The only aromatic residue in the site was a tyrosine, set on a helix among charged and aliphatic side chains. The target was a LysR family transcriptional regulator from Slackia, possibly a single domain of it, and its partner was a 92-residue minibinder. All structures and binding effects were computed by a model, and none was measured.

Target sequence: MNTEHLRYFITTVETSSYAEAARILFITPEGVSKAIKTLEKDYGVPLFEKDGRNIRPTQNGLCFYRKAKQLADGLIDMREWSKNVKQGIRQDE

Starting binder sequence: SRLSLREILRAAGVPESEQPFVAAAIAGILEFVEDPKKIMDRIKSPEDAIELIEDAKRRASNVKREFEKAGDPEGIREYRESGLRFINLLDN

Co-folded model of the target and the binder:
Amino acid sequence: MNTEHLRYFITTVETSSYAEAARILFITPEGVSKAIKTLEKDYGVPLFEKDGRNIRPTQNGLCFYRKAKQLADGLIDMREWSKNVKQGIRQDE
Amino acid sequence: SRLSLREILRAAGVPESEQPFVAAAIAGILEFVEDPKKIMDRIKSPEDAIELIEDAKRRASNVKREFEKAGDPEGIREYRESGLRFINLLDN
């Protein structure tokens, strides 16, 4: 999984819409759907399901989202750590 | 100079109890675009952030609803904690 797929997945959960996620991400709804299907195939579990005419995350999709969100938040932490090292500021704790 | 995220959320009328959830959504919007602190530096007044906050409010509401439907209070707690960490990062 790359950071681009991580971004697509997180955005899709948060909007519950391939179309809305695609608009935000400046790609096609088919591009979002394809990236999600690739993730589902790679991990062997469905991450989304139909919700009438829309979509929603499955139980496994929400579990995946919790982990994906933690990874994404960690990217910010790494960036902040590196800035403070360069400035000589202690970052731990 | 720079407004704190708490000040922006308060000015936007976000109740204190909801601020962590809205902040978690803001983090999700910003953490893949650029350094969030650089983006926040460009916000000179609460009006500059109106669209961001409204988008974040909708996303936060949707995520909370999904965790509620799934009966997953730990998911809600973790999402709230994500927002608290982001507020602390930006405001301290």
């Amino acid at each position: 999984m790359n950071t681009e797929h991580l971004r697509y997945f997180i955005t899709t959960v948060e909007t519950s819409s391939y179309a809305e996620a695609a608009r935000i991400l400046f790609i096609t709804p088919e591009g979002v759907s394809k990236a999600i299907k690739t993730l589902e195939k790679d991990y062997g579990v469905p991450l989304f399901e139909k919700d009438g005419r829309n979509i929603r995350p499955t139980q496994n999709g929400l579990c995946f989202y919790r982990k994906a969100k933690q990874l994404a938040d960690g990217l910010i932490d790494m960036r902040e750590w590196s800035k403070n090292v360069k400035q000589g500021i202690r970052q731990d704790e | 100079s720079r407004l704190s995220l708490r000040e922006i959320l308060r000015a936007a009328g976000v109740p204190e109890s909801e601020q962590p959830f809205v902040a978690a959504a803001i983090a999700g919007i910003l953490e893949f675009v650029e350094d969030p602190k650089k983006i926040m530096d460009r916000i000179k007044s609460p009006e500059d952030a109106i669209e961001l906050i409204e988008d974040a409010k909708r996303r936060a509401s949707n995520v909370k609803r999904e965790f509620e439907k799934a009966g997953d209070p730990e998911g809600i707690r973790e999402y709230r904690e994500s927002g608290l960490r982001f507020i602390n990062l930006l405001d301290n």

Each mutant was built on, and compared with, the best design up to that point, called the current lead.

## Mutant 1: E66D

In short, E66D likely made binding much worse. In binder helix 4, E66 had rested against target R56, P57 and L62 and formed a salt bridge with R56. Aspartate keeps the charge but is one methylene shorter, so reach probably mattered. The mutant could not be placed reliably on the target and was dropped.

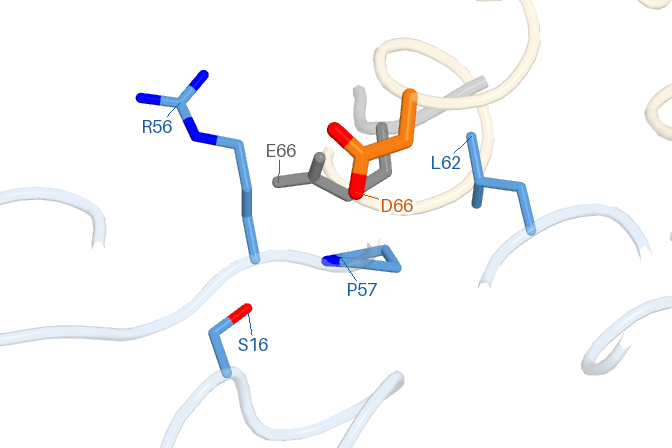
E66D beside target S16, R56, P57 and L62, with the old side chain gray, the new one orange and target residues blue. Dashes in these pictures mark polar contacts in a single prediction; the text goes by what most predictions agree on, which may be fewer bonds.

## Mutant 2: V33I and L89F

Together, V33I and L89F appeared to impair predicted binding. Binder loop residue 33 only grazed target R7 before and after. In helix 5, F89 extended the leucine's contact with target E80 to I76 and R79, but binder D35 lost its salt bridge to target K83. Neither substitution could be blamed individually, and the pair was discarded.

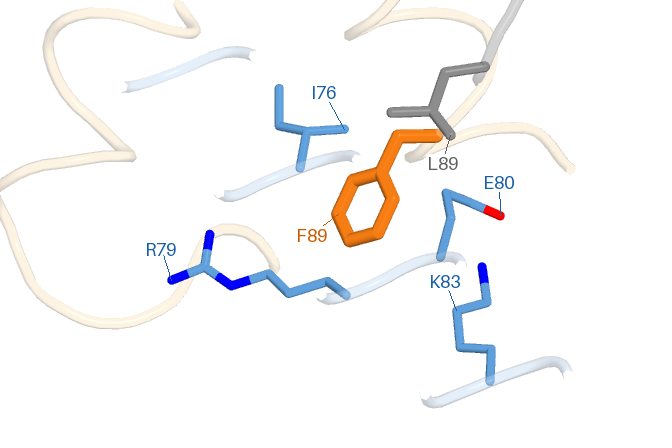
L89F with target I76, R79, E80 and K83.

## Mutant 3: I29G and P46S

When the binder took on I29G and P46S, the result was an improvement in predicted binding. Neither loop residue I29 nor helix 4 residue P46 had held a steady target contact. G29 just brushed target R7 and I10, and S46 still made no lasting contact. Binder R59 gained contact with target T15, while binder E31 lost its salt bridge to target K69. These shifts did not clearly explain the gain. Both substitutions entered the current lead.

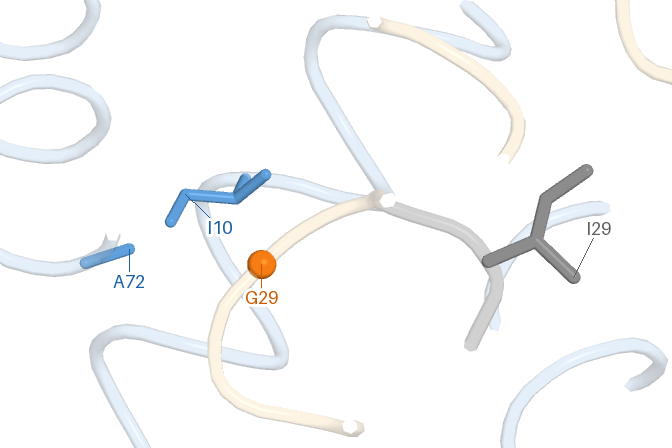
I29G near target I10 and A72, with the old binder superimposed on the new pose.

## Mutant 4: F67N

Once F67N was in the sequence, predicted affinity was far lower. F67, in binder helix 4, had lain against target L62, the site's tyrosine Y65, and R66. A small polar amide probably could not replace the ring on this largely nonpolar surface. The model found no dependable binding orientation, and F67 was retained.

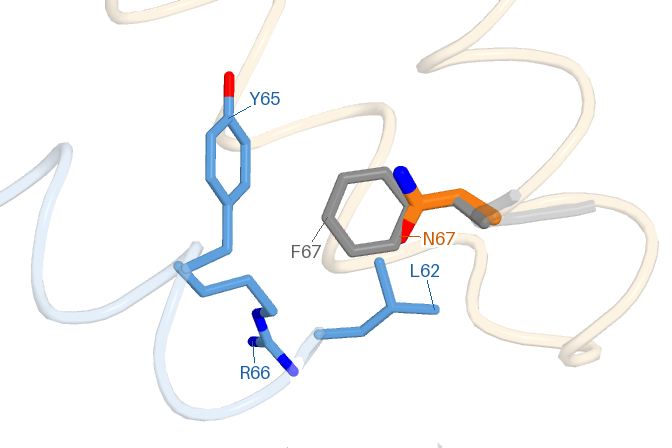
F67N near target L62, Y65 and R66, with the mutant superimposed on the earlier design's pose.

## Mutant 5: E31H

Predicted affinity with E31H showed no real departure from the current lead. Binder loop residue E31 had no persistent target contact at this stage. Histidine settled against target A72, L75 and I76 and made a backbone hydrogen bond to target R79. The added contacts brought no evident benefit, so E31 stayed.

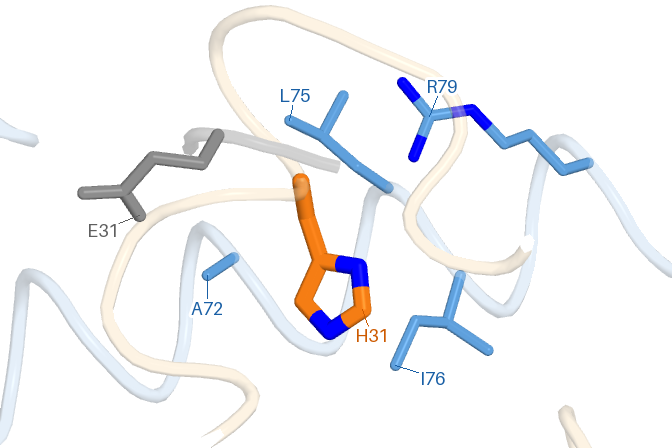
E31H with target A72, L75, I76 and R79, the old binder overlaid on the new pose.

## Mutant 6: L30I

With L30I, the modelled complex seemed more tightly bound. Binder L30 had leaned on target R7, which isoleucine only skimmed. Its loop neighbors gained, however: E31 met target L75, F32 formed a backbone hydrogen bond to target T3, and V33 reached target E4. The β-branched side chain may have seated the loop better, offsetting the loss of binder D35's salt bridge to target K83. L30I was carried forward.

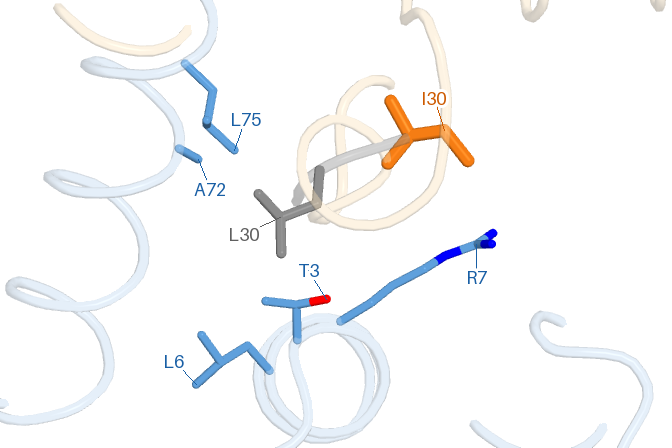
L30I with target T3, L6, R7, A72 and L75.

## Mutant 7: N92Q

For N92Q, the short answer was likely no change in binding. At the binder's C-terminus, a backbone hydrogen bond to target K83 gave way to a hydrogen bond to target E80. The exchange of polar contacts may have been roughly even, although binder D35 also lost a salt bridge to target R79. N92Q was not adopted.

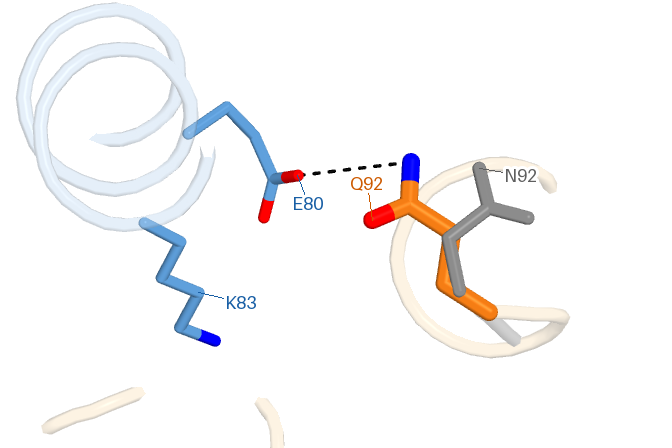
N92Q with target E80 and K83.

## Mutant 8: F32A

F32A appeared to weaken binding in the model. Binder loop residue F32 had filled a mostly hydrophobic patch formed by target T3, L6, I10, L71, A72 and L75. Alanine reached only T3 and L75, and binder E31 swung from target A72, L75 and I76 to a salt bridge with target R7. The ring thus seemed to anchor its neighbor too, and it was retained.

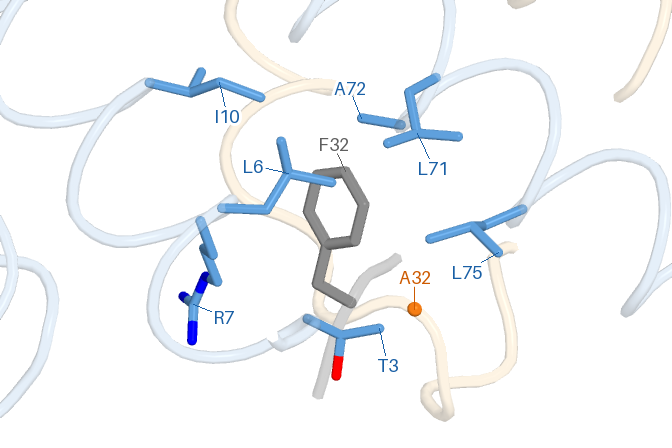
F32A with target T3, L6, R7, I10, L71, A72 and L75.

## Mutant 9: A24W

Giving the binder A24W resulted in a predicted loss of binding. In helix 2, tryptophan preserved the alanine's backbone hydrogen bond to target K69 and added contact with target K69, A72, D73 and I76. However, binder F32 lost its hydrogen bond to target T3, and binder V33 left target E4. The bulky indole may have displaced the loop, and A24 was kept.

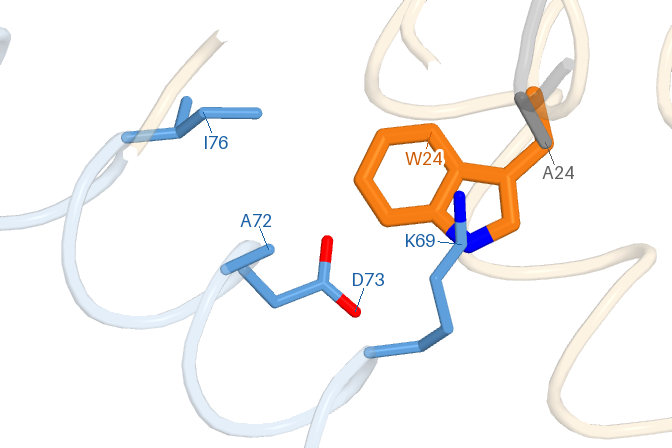
A24W with target K69, A72, D73 and I76.

## Mutant 10: F32D and E78L

With F32D and E78L in the sequence, expected affinity was much lower. Binder D32 held no stable target contact, consistent with a carboxylate being unsuited to the hydrophobic patch. In helix 5, E78 had formed a salt bridge with target R66 and a hydrogen bond with target Q70, neither of which a leucine side chain can supply. The two effects could not be separated, and both substitutions were dropped.

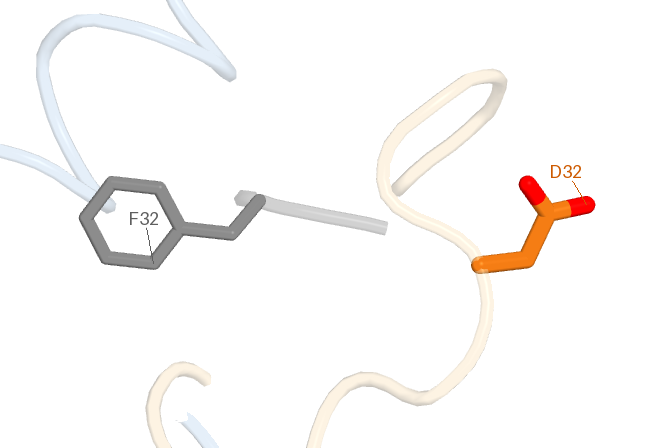
F32D with the old binder overlaid on the new pose and no target residue close enough to draw.

## Mutant 11: F32N

Predicted affinity with F32N marked a decline from the current lead. Binder N32 left the hydrophobic patch and made only glancing contact with target R7, while binder E31 again lost target A72, L75 and I76. Even an uncharged polar residue was a poor substitute, suggesting a need for nonpolar bulk. F32 stayed.

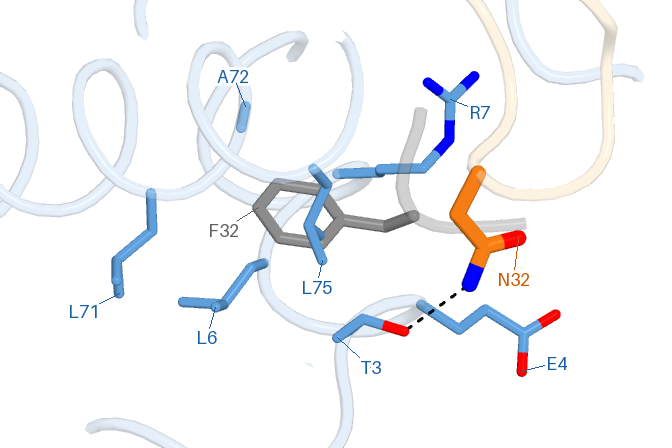
F32N with target T3, E4, L6, R7, L71, A72 and L75.

## Mutant 12: L89F

With L89F alone, the complex seemed more tightly bound in the model. Binder L89 already touched target I76, R79 and E80, and the broader ring probably covered the same surface more fully. Binder P36 also gained contact with target I76, and binder E66 with target R56. L89F joined the current lead. Its earlier appearance, in mutant 2, had been alongside V33I and before the loop was altered.

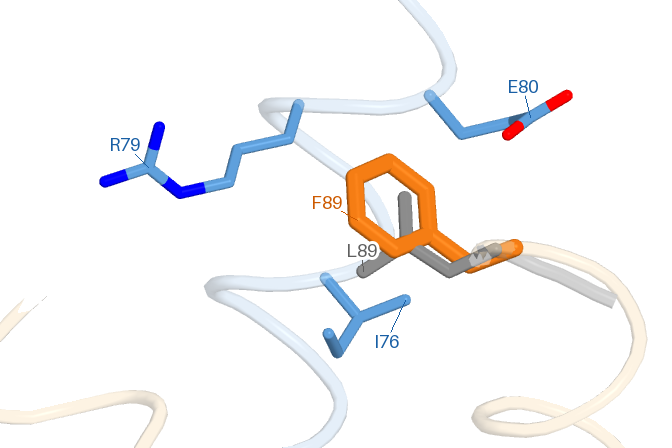
L89F with target I76, R79 and E80.

## Mutant 13: P36D

Put briefly, P36D likely made binding far worse. P36, in binder helix 3, had sat against target I76 and R79. Aspartate traded these contacts for a salt bridge to target K83, and the preceding binder loop lost contacts, including F32's hydrogen bond to target T3. Proline probably supplied both a nonpolar surface and backbone rigidity, and it was retained.

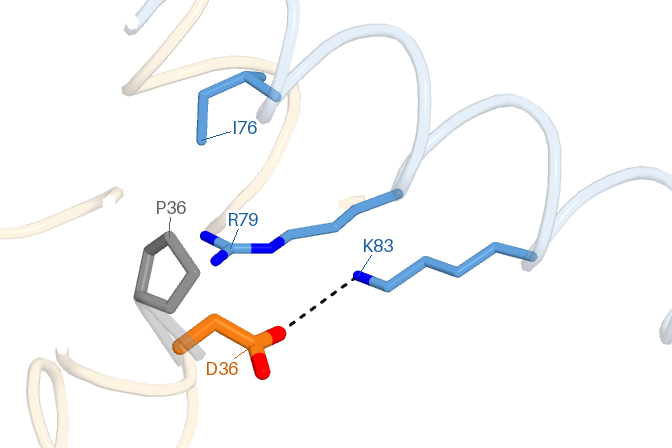
P36D with target I76, R79 and K83.

## Mutant 14: V33I

V33I appeared to have no appreciable effect on predicted binding. Either side chain at this binder loop position lay against target E4 and R7, so the extra methylene found no new partner. The decline in mutant 2 therefore seemed to depend on the combination or on the earlier background. V33 was kept.

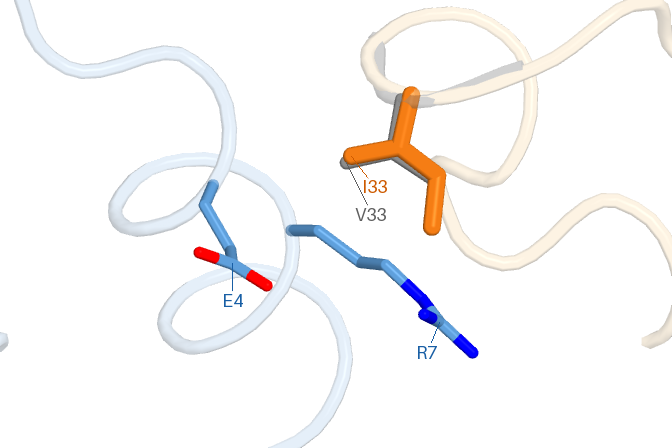
V33I with target E4 and R7.

## Mutant 15: K37Q

When the binder took on K37Q, predicted binding was essentially unchanged. K37, in helix 3, had placed a positive charge near target K83, and glutamine replaced this with a hydrogen bond to that residue. The repulsion may have been weak to begin with, as is common between flexible, solvated side chains. K37Q was not carried forward.

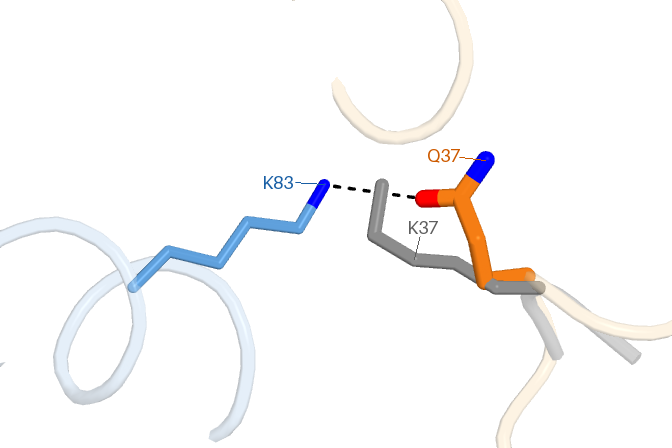
K37Q with target K83.

## Mutant 16: F32Y and R85E

Once F32Y and R85E were present, predicted affinity was sharply lower. Binder Y32 made no lasting target contact, perhaps because its hydroxyl was hard to bury. In helix 5, R85 had touched target I76 and formed salt bridges with target D73 and D77, whereas glutamate set a negative charge beside D73. Either substitution could have driven the loss, and neither was kept.

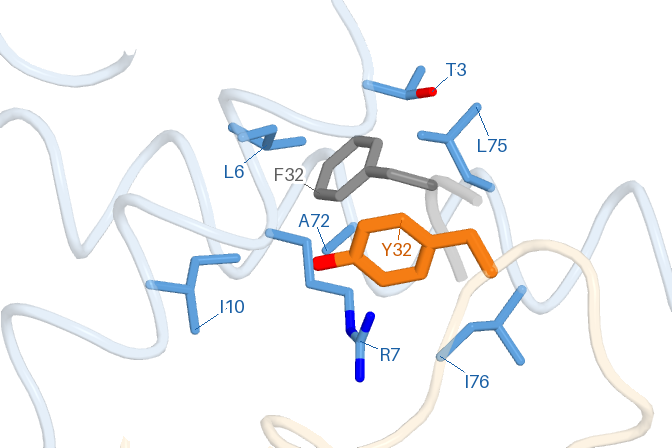
F32Y with target T3, L6, R7, I10, A72, L75 and I76.

## Mutant 17: E31P and V33A

Predicted affinity with E31P and V33A showed a steep decline from the current lead. Binder residue 31 moved from target A72, L75 and I76 to target L25. Residue 33 exchanged its packing against target E4 and R7 for a backbone hydrogen bond to E4, and binder F32 lost target I10 and L71. Proline's constraint, alanine's smaller size or both may have reshaped the loop. The pair was discarded.

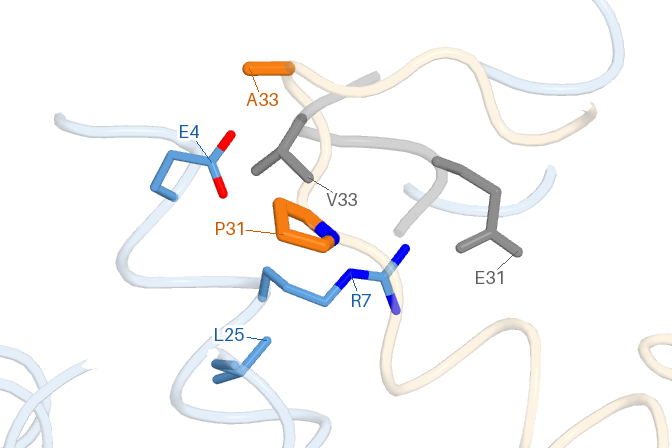
E31P and V33A with target E4, R7 and L25, the old binder superimposed on the new pose.

## Mutant 18: L84I

With L84I, the modelled complex seemed about as tightly bound as before. Neither isomer at this position in binder helix 5 engaged the target consistently, which fitted the neutral result. L84 was retained.

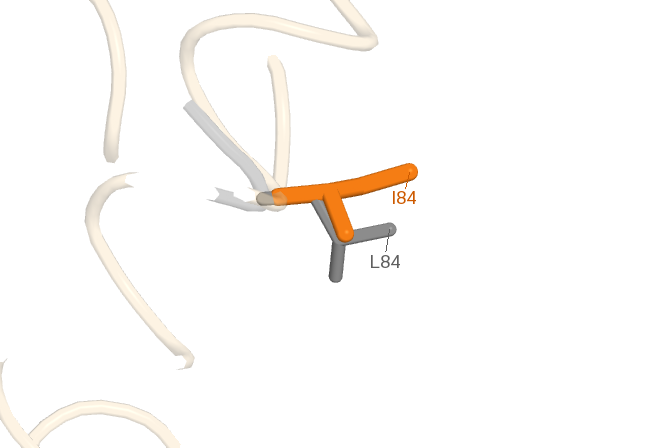
L84I, with no target residue close enough to draw.

## Final design and target preferences

The best design was mutant 12, carrying I29G, L30I, P46S and L89F. It was predicted to bind far better than the starting design, with a confidently modelled interface.

Final binder sequence: SRLSLREILRAAGVPESEQPFVAAAIAGGIEFVEDPKKIMDRIKSSEDAIELIEDAKRRASNVKREFEKAGDPEGIREYRESGLRFINFLDN

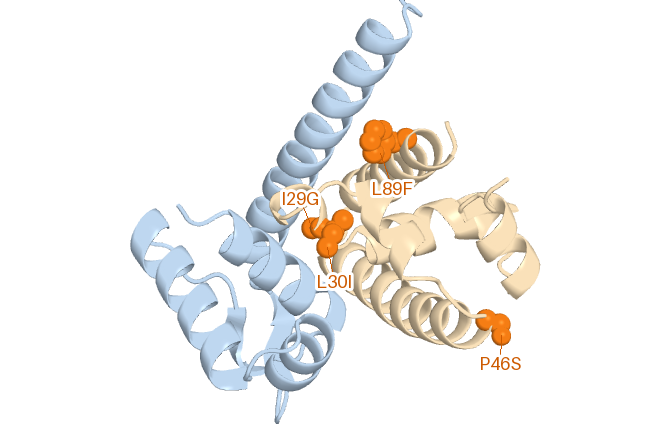
The whole final complex, with the target pale blue, the binder pale orange and side chains that differ from the start as orange spheres.

The predictions favored phenylalanine at three binder positions: 32 in the patch around target L6, I10, L71 and L75; 67 against target L62 and Y65; and 89 against target I76, R79 and E80, provided it came without V33I on the later loop. They also favored a full-length glutamate at binder 66 for target R56, proline at 36, alanine over tryptophan at 24, and isoleucine at 30. G29 and S46 helped as a pair. Binder E78 and R85 complemented target R66 and D73/D77, respectively, although neither was tested alone. Binder positions 31, 33, 37, 84 and 92 each tolerated one substitution without gain.

The predictions disfavored small or polar replacements for binder F32 and F67, a shorter acid at 66, and aspartate at 36. Above all, they argued against adding contacts at the cost of the loop around binder F32.